User: The target is a DnaA N-terminal domain-containing protein from Bacteriovoracales: MGYSTKQAEDRLKRSINHRLKEILNTERDNPVLKAQHSWSIVSEQLRFILGEEVHRQWFQKAKPLVLNNKILILQTHSTFAAQWINTHYQELVENLLKSQDRNLSCFFIAPKKTTRKSHFCSK

The starting binder is a nanobody: QVQLQESGGGLVQAGGSLRLSCAASGTIFNILAMGWYRQAPGKERELVASIFNNGLLIYADSVKGRFTISRDNAKNTVYLQMNSLKPEDTAVYYCAVHKILNRRTGRLYKYWGQGTQVTVSS

A model of the two together, with the target as the first chain:
């Protein structure tokens, strides 16, 4: 029962915990990961508040792109969805974001139009 | 349709308190959030406080720590307790409700009360 298994396990656990803290701090400063984290919270709140069907229709496919200078940029699945959400839901979503940080705001953008035409694909 | 009836406004000296009430009636199912907005002369209407159907509370920075929003679900009434009032709190205060009109499409509508005047003198 010397200095064996228990002490080795304790030192290993401390080493793993230290490394996890280093990884988390690095990811905390990443504006893409910050956007993903912030949106995951709001998207879950929207699912509860609006219900599954409305959430699936407008928000489930929304893609958090970046959180920079307190502005969360989200890409929607279509131009129509961006217009609809910005017209009808933008205030509601921003109010939920402000529960995380009172200076946060958001903006929903349309997907970029695809210029890769089908004639570049093998049929 | 939702009808909103505000009460509790008035004139008060700086440092004083007021309690606003807003009772909702009509088709009150599917209400997602109830809250208070205010509009001072020459300024845009701004959010003061809101309470969501999941219990989340939102406050404007200028009122945090001084104002408290609460809801009585049995009476479908939202309250705004305003303490330590300042002259810059002078405004017409509006009750507002967000409601889903159609769960299939998620059409969202906001209903407004008529407003109640709050005047804070120095």
């Amino acid at each position: 029962m010397g200095y064996s298994t228990k002490q080795a396990e304790d030192r290993l656990k401390r080493s793993i915990n230290h490394r996890l803290k280093e990884i988390l701090n690095t990811e905390r400063d990443n504006p893409v990961l910050k956007a993903q984290h912030s949106w995951s919270i709001v998207s879950e709140q929207l699912r509860f508040i609006l219900g599954e069907e409305v959430h699936r229709q407008w928000f489930q496919k929304a893609k958090p792109l970046v959180l920079n200078n307190k502005i969360l940029i989200l890409q929607t699945h279509s131009t129509f969805a961006a217009q609809w959400i910005n017209t009808h839901y933008q205030e509601l979503v921003e109010n939920l974001l402000k529960s995380q940080d009172r200076n946060l705001s958001c903006f929903f953008i349309a997907p970029k139009k695809t210029t890769r035409k089908s004639h570049f694909c093998s049929k | 349709q939702v009808q909103l009836q505000e009460s509790g406004g008035g004139l008060v000296q700086a440092g004083g308190s007021l309690r606003l009430s807003c009772a909702a009636s009509g088709t009150i199912f599917n209400i997602l959030a109830m809250g208070w907005y205010r509009q001072a002369p020459g300024k845009e209407r701004e959010l003061v406080a809101s309470i969501f159907n999941n219990g989340l509370l939102i406050y404007a920075d200028s009122v945090k720590g001084r104002f408290t929003i609460s809801r009585d679900n049995a009476k479908n009434t939202v309250y705004l307790q305003m303490n330590s009032l300042k002259p810059e709190d002078t405004a017409v205060y509006y009750c507002a409700v967000h409601k889903i009109l159609n769960r299939r499409t998620g059409r969202l509508y906001k209903y407004w009360g008529q407003g109640t005047q709050v005047t804070v003198s120095s």

Where do they meet?

Reply: On a mostly helical face of the target, where hydrophobic I49, L50, Y89, L92 and L96 lie alongside polar E91, N95 and R102. The binder's CDR1 and CDR2 gather around target I49, CDR3 reaches across to Y89, and the framework adds polar contacts with E91 and R102. Numbering is sequential along each chain and follows no antibody scheme. All structures and binding changes here are computed predictions, not measurements.

User: What does the first step, R107N in CDR3, do?

Reply: Predicted affinity is lower. Binder R107 only grazes target W84 and Y89, and the mutant has no reliable modelled placement, so the contacts leave the loss unexplained. The starting design remains the parent, the best so far, on which the next mutation is made.

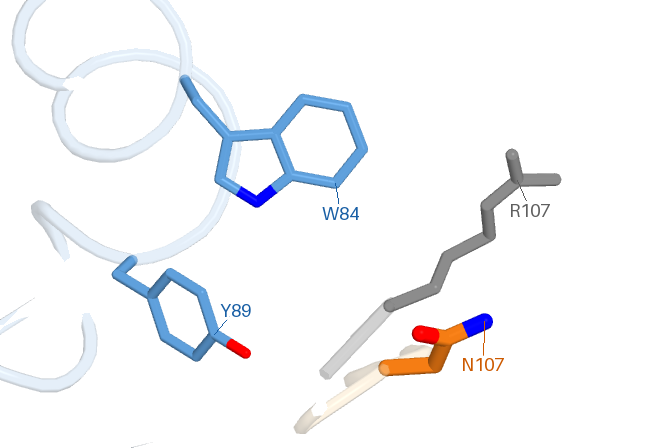
R107N laid onto the parent's pose near target W84 and Y89, with the old side chain gray, the new one orange and target residues blue. Dashes in these pictures mark polar contacts in a single prediction; some don't hold up in repeat predictions, and the text doesn't count them.

User: And L108F, next door?

Reply: Computed binding goes down, so leucine stays. It rests against target Y89 and L92, where a rigid ring may fit less easily, though the mutant's pose is uncertain.

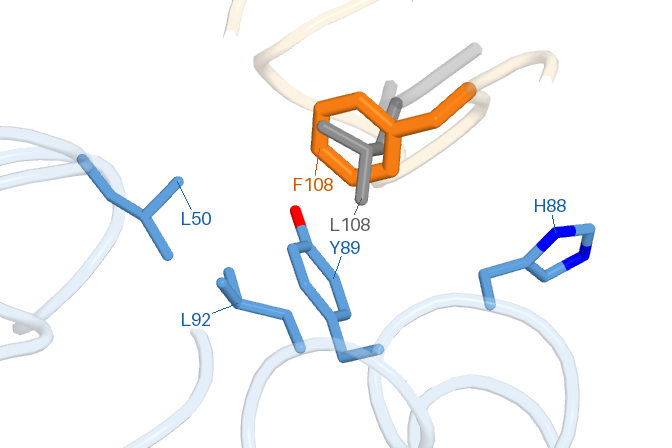
L108F with target L50, H88, Y89 and L92.

User: What about L32I in CDR1?

Reply: It is predicted to boost binding. Leucine contacts target I49, while isoleucine reaches both I49 and L92. The two are equal in size, so branching closer to the backbone probably suits this hydrophobic surface. L32I joins the parent.

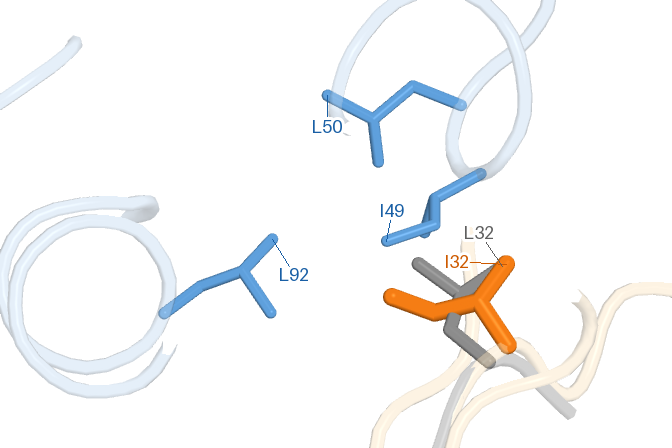
L32I beside target I49, L50 and L92.

User: How does L56D in CDR2 fare?

Reply: Predicted affinity is far lower, and the mutation is dropped. Binder L56 merely brushes target Q45 and L96, and the mutant cannot be placed with confidence. Losing so little contact hardly explains the result; putting a charge near hydrophobic L96 may be the greater cost.

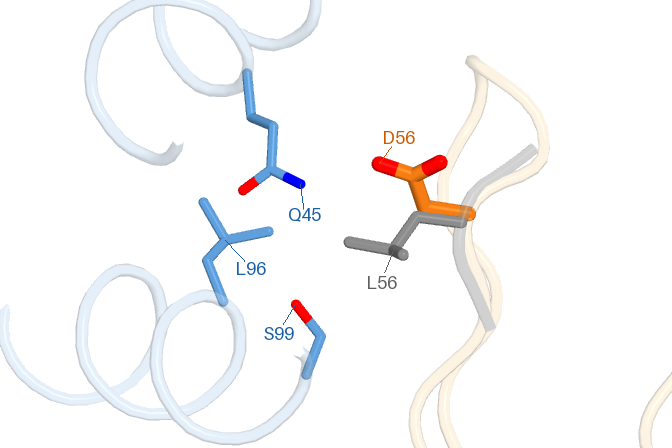
L56D laid onto the parent's pose near target Q45, L96 and S99.

User: What happens with L108E?

Reply: It is inferior by the score. In this parent, L108 lies against target H88, Y89 and L92. Glutamate keeps the first two and hydrogen-bonds to H88, but both it and binder I32 lose touch with L92. The new bond apparently cannot repay the lost packing or the cost of partly burying a charge, and leucine stays.

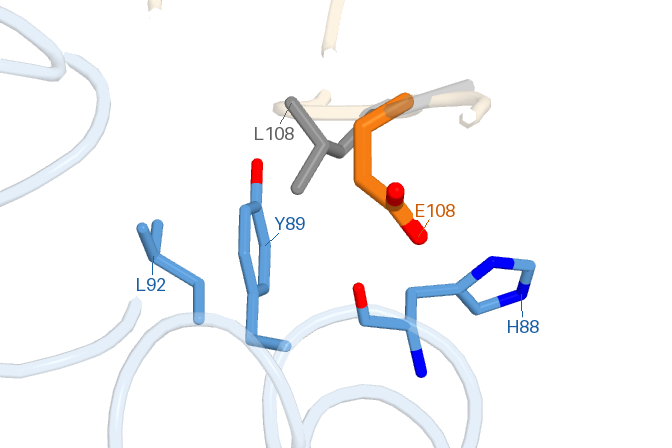
L108E with target H88, Y89 and L92.

User: And I100N, also in CDR3?

Reply: Computed binding goes down sharply. Binder I100 sits against target L50, and the asparagine variant has no dependable pose. A polar amide is probably a poor partner for that leucine, so I100 is retained.

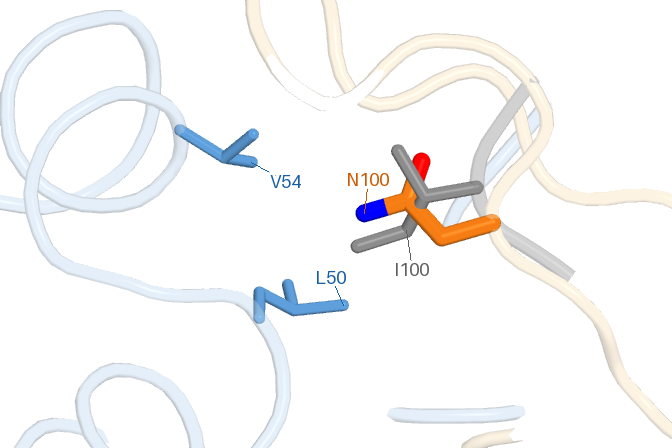
I100N near target L50 and V54.

User: What does L108W give?

Reply: A much lower predicted affinity, leaving the parent unchanged. The indole may be too bulky for leucine's place beside target H88, Y89 and L92, although there is no trustworthy pose to show a clash.

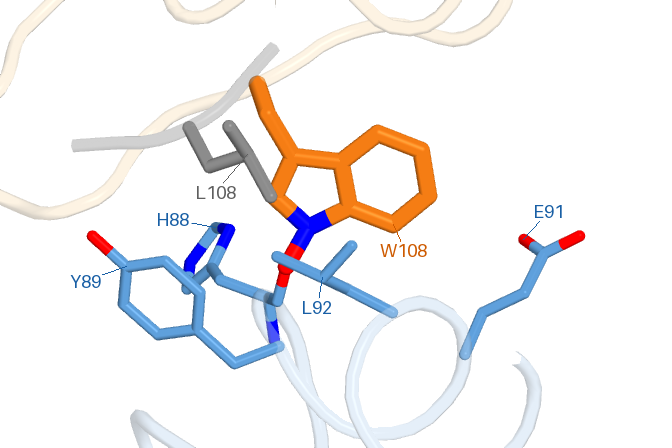
L108W among target H88, Y89, E91 and L92.

User: How about N53E in CDR2?

Reply: It is predicted to diminish binding and is set aside. Binder N53 hydrogen-bonds to the backbone of target I49, whereas glutamate hardly contacts that residue. Binder I100 also loses its packing against target L50. Asparagine's side chain can donate a hydrogen bond and charged glutamate's cannot, which may account for the difference.

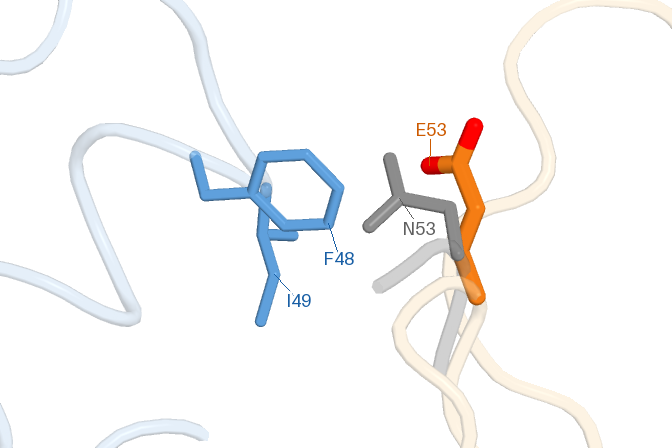
N53E beside target F48 and I49.

User: And L108G?

Reply: It is far inferior by the score and is discarded. Glycine has no side chain to replace leucine's contacts with target H88, Y89 and L92, and it may loosen the loop too. How this variant would sit is unclear.

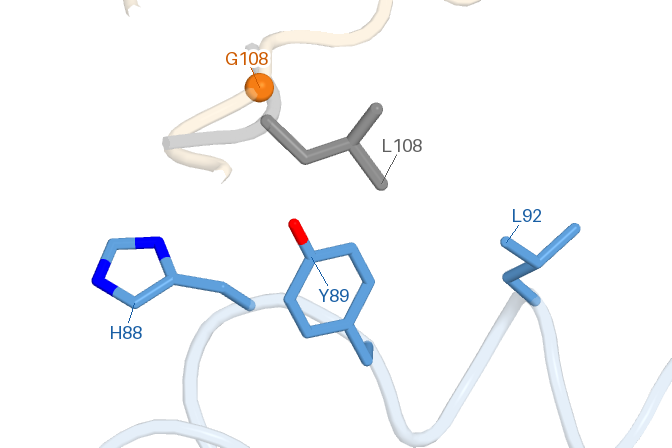
L108G with target H88, Y89 and L92.

User: What does F52S do in CDR2?

Reply: Predicted affinity is lower, so the parent stands. Binder F52 spans target I49, L92 and L96. Serine is presumably too small and polar to cover that patch, though its own contacts cannot be modelled reliably.

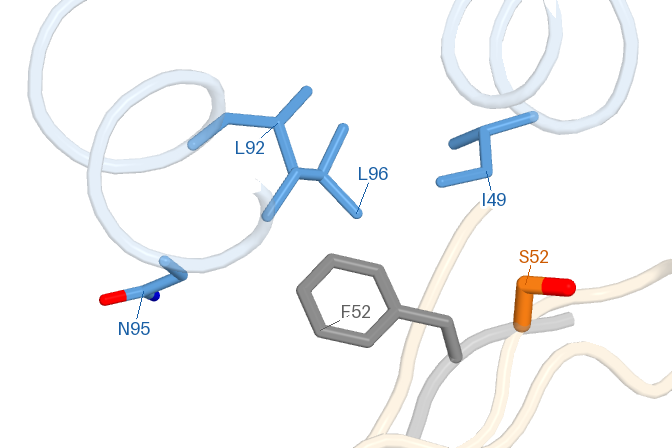
F52S facing target I49, L92, N95 and L96.

User: What about R103Y in CDR3?

Reply: Computed binding goes down, and arginine is kept. Binder R103 hydrogen-bonds to the backbone of target L50. A stiffer tyrosine may not reproduce that reach, but the mutant's placement is too doubtful to tell.

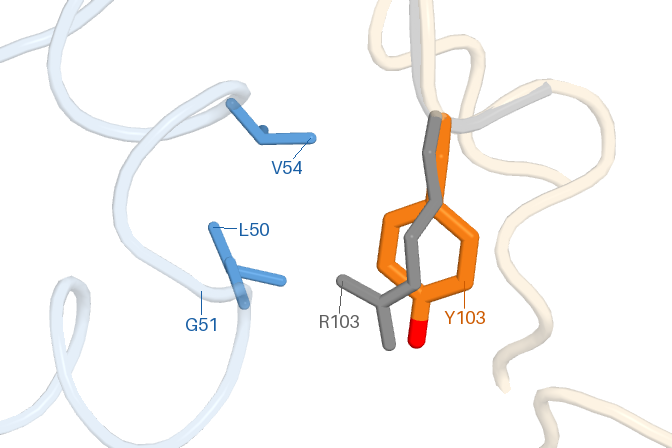
R103Y near target L50, G51 and V54.

User: And its neighbor, R104H?

Reply: Predicted affinity is essentially unchanged. Arginine skims target Q57, while histidine forms a hydrogen bond to target E53. A polar bond competing with water may bring little net gain. The parent keeps R104.

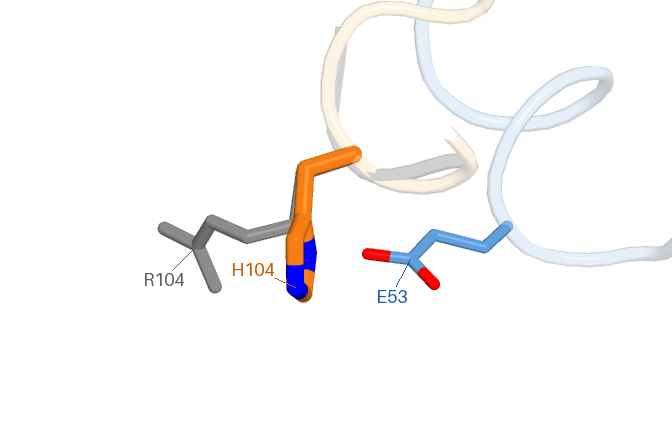
R104H with target E53.

User: How does L108F fare with I32 in place?

Reply: It is predicted to diminish binding greatly and is again left out. Leucine's contacts with target H88, Y89 and L92 give way to an unresolved pose. The ring seems ill suited to this spot in either parent.

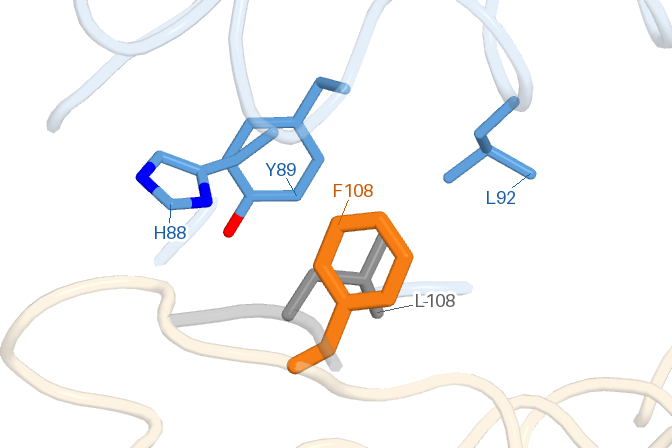
L108F beside target H88, Y89 and L92.

User: What happens with F52Y?

Reply: Predicted affinity is higher. Tyrosine keeps the ring against target I49 and L92, gives up L96, and hydrogen-bonds to N95. Elsewhere, binder I32 loses target L92, binder R103 loses its bond to target L50, and binder R107 comes off target W84. Together with F52S, this suggests that the ring matters and that a hydroxyl at its tip adds enough to offset those losses. The parent is now L32I+F52Y.

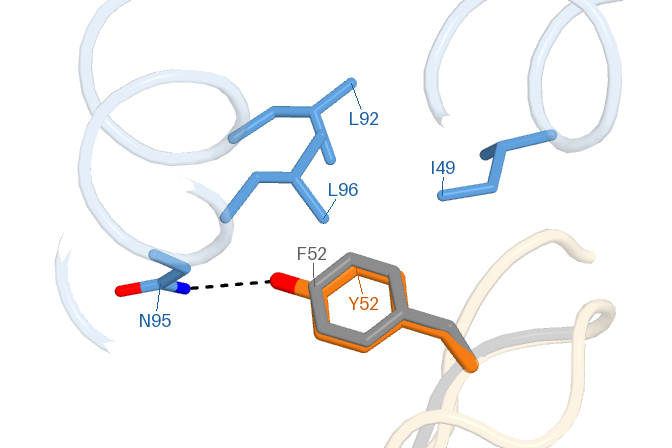
F52Y facing target I49, L92, N95 and L96.

User: And L108S on that parent?

Reply: Computed binding goes up. Here L108 packs only against target Y89. Serine keeps that contact and forms hydrogen bonds with target H88 that involve the backbone and side chain of each residue. Binder H98 gains a bond to the H88 backbone and packing against Y89, and binder R107 returns to target W84. Binder D61 loses its packing with target R102.

A small, neutral hydroxyl side chain may let the loop settle against H88 in a way that rings, glutamate and glycine do not. Those mutations are on parents without Y52, however, so the background may matter too. The parent becomes L32I+F52Y+L108S.

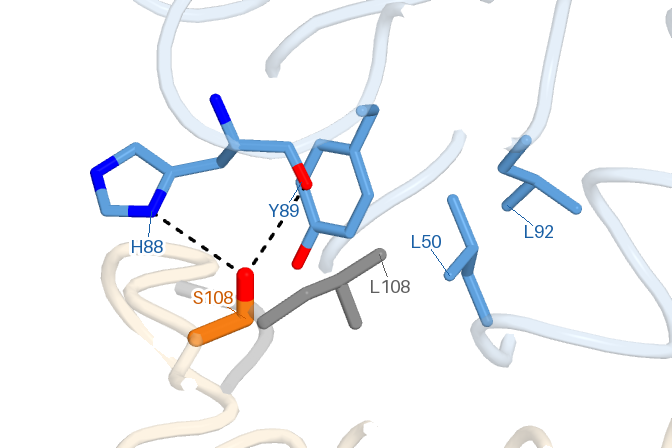
L108S with target L50, H88, Y89 and L92.

User: What does R107N do in this setting?

Reply: It is about level by the score, so R107 stays. Arginine lies against target W84 and H88; asparagine keeps only W84, and binder T105 loses its packing there. The same mutation lowers predicted affinity in the starting design, so its effect seems to depend on its surroundings.

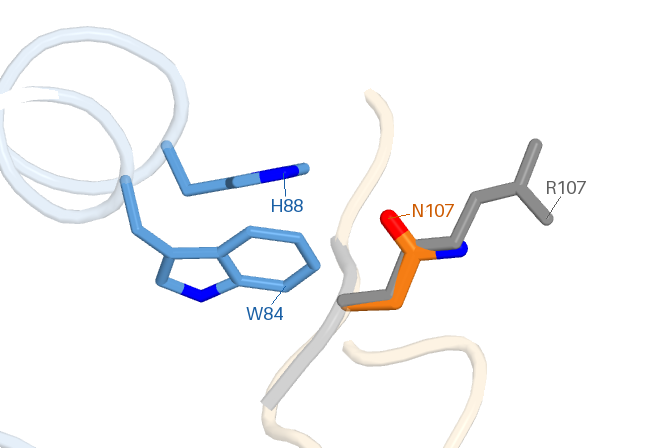
R107N beside target W84 and H88.

User: And T105L in CDR3?

Reply: Predicted affinity is lower, and threonine is retained. Both residues pack against target W84 and make backbone hydrogen bonds to W58 and W84. The losses lie elsewhere: binder H98 lets go of target H88 and Y89, and binder S108 leaves Y89. The larger leucine may shift the loop.

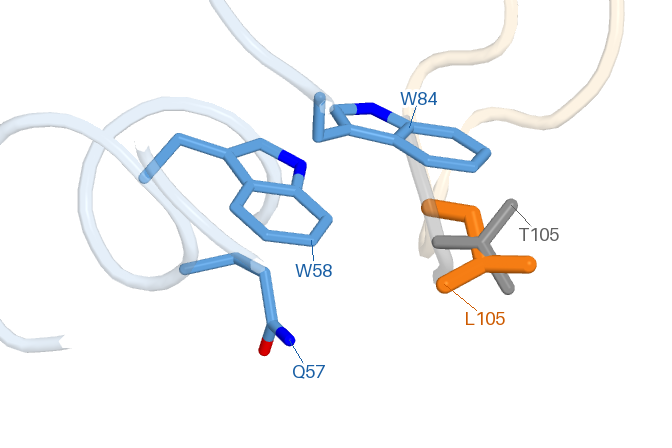
T105L near target Q57, W58 and W84.

User: Which design comes out best overall?

Reply: L32I+F52Y+L108S, with a confidently modelled interface and far higher predicted affinity than the start. Its sequence is: QVQLQESGGGLVQAGGSLRLSCAASGTIFNIIAMGWYRQAPGKERELVASIYNNGLLIYADSVKGRFTISRDNAKNTVYLQMNSLKPEDTAVYYCAVHKILNRRTGRSYKYWGQGTQVTVSS

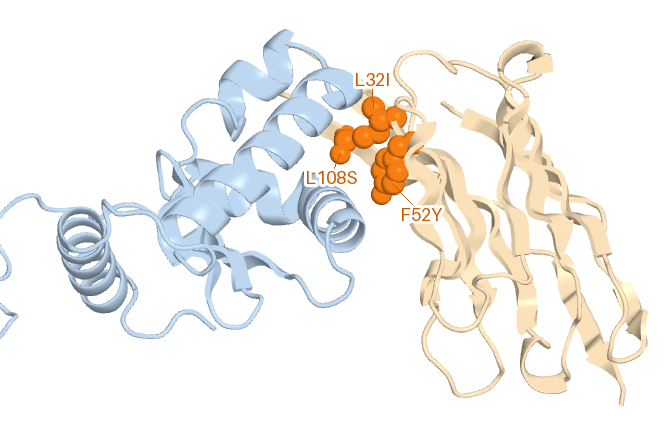
The final complex, with the target pale blue, the binder pale orange and the side chains changed by L32I+F52Y+L108S as orange spheres.

User: What does this target want from a binder?

Reply: The predictions favor hydrophobic cover for target I49, L50 and L92, supplied by isoleucines at binder positions 32 and 100 and an aromatic ring at 52, preferably a tyrosine that also bonds to target N95. Nearby, they favor asparagine at 53 for its bond to the target backbone.

Along target W84, H88 and Y89, they favor a closely fitted CDR3, with small polar side chains at 105 and 108 and support from binder H98, at least when Y52 is present. Salt bridges from binder K110 to target E91 and binder D61 to target R102 complete the modelled interface, though no step tests them.

They disfavor rings or glycine at 108, acidic residues at 53, 56 or 108, small polar replacements at 52 or 100, tyrosine at 103 and leucine at 105. An added hydrogen bond alone is not enough: those that accompany predicted gains come from neutral hydroxyl side chains that also stay packed against the target.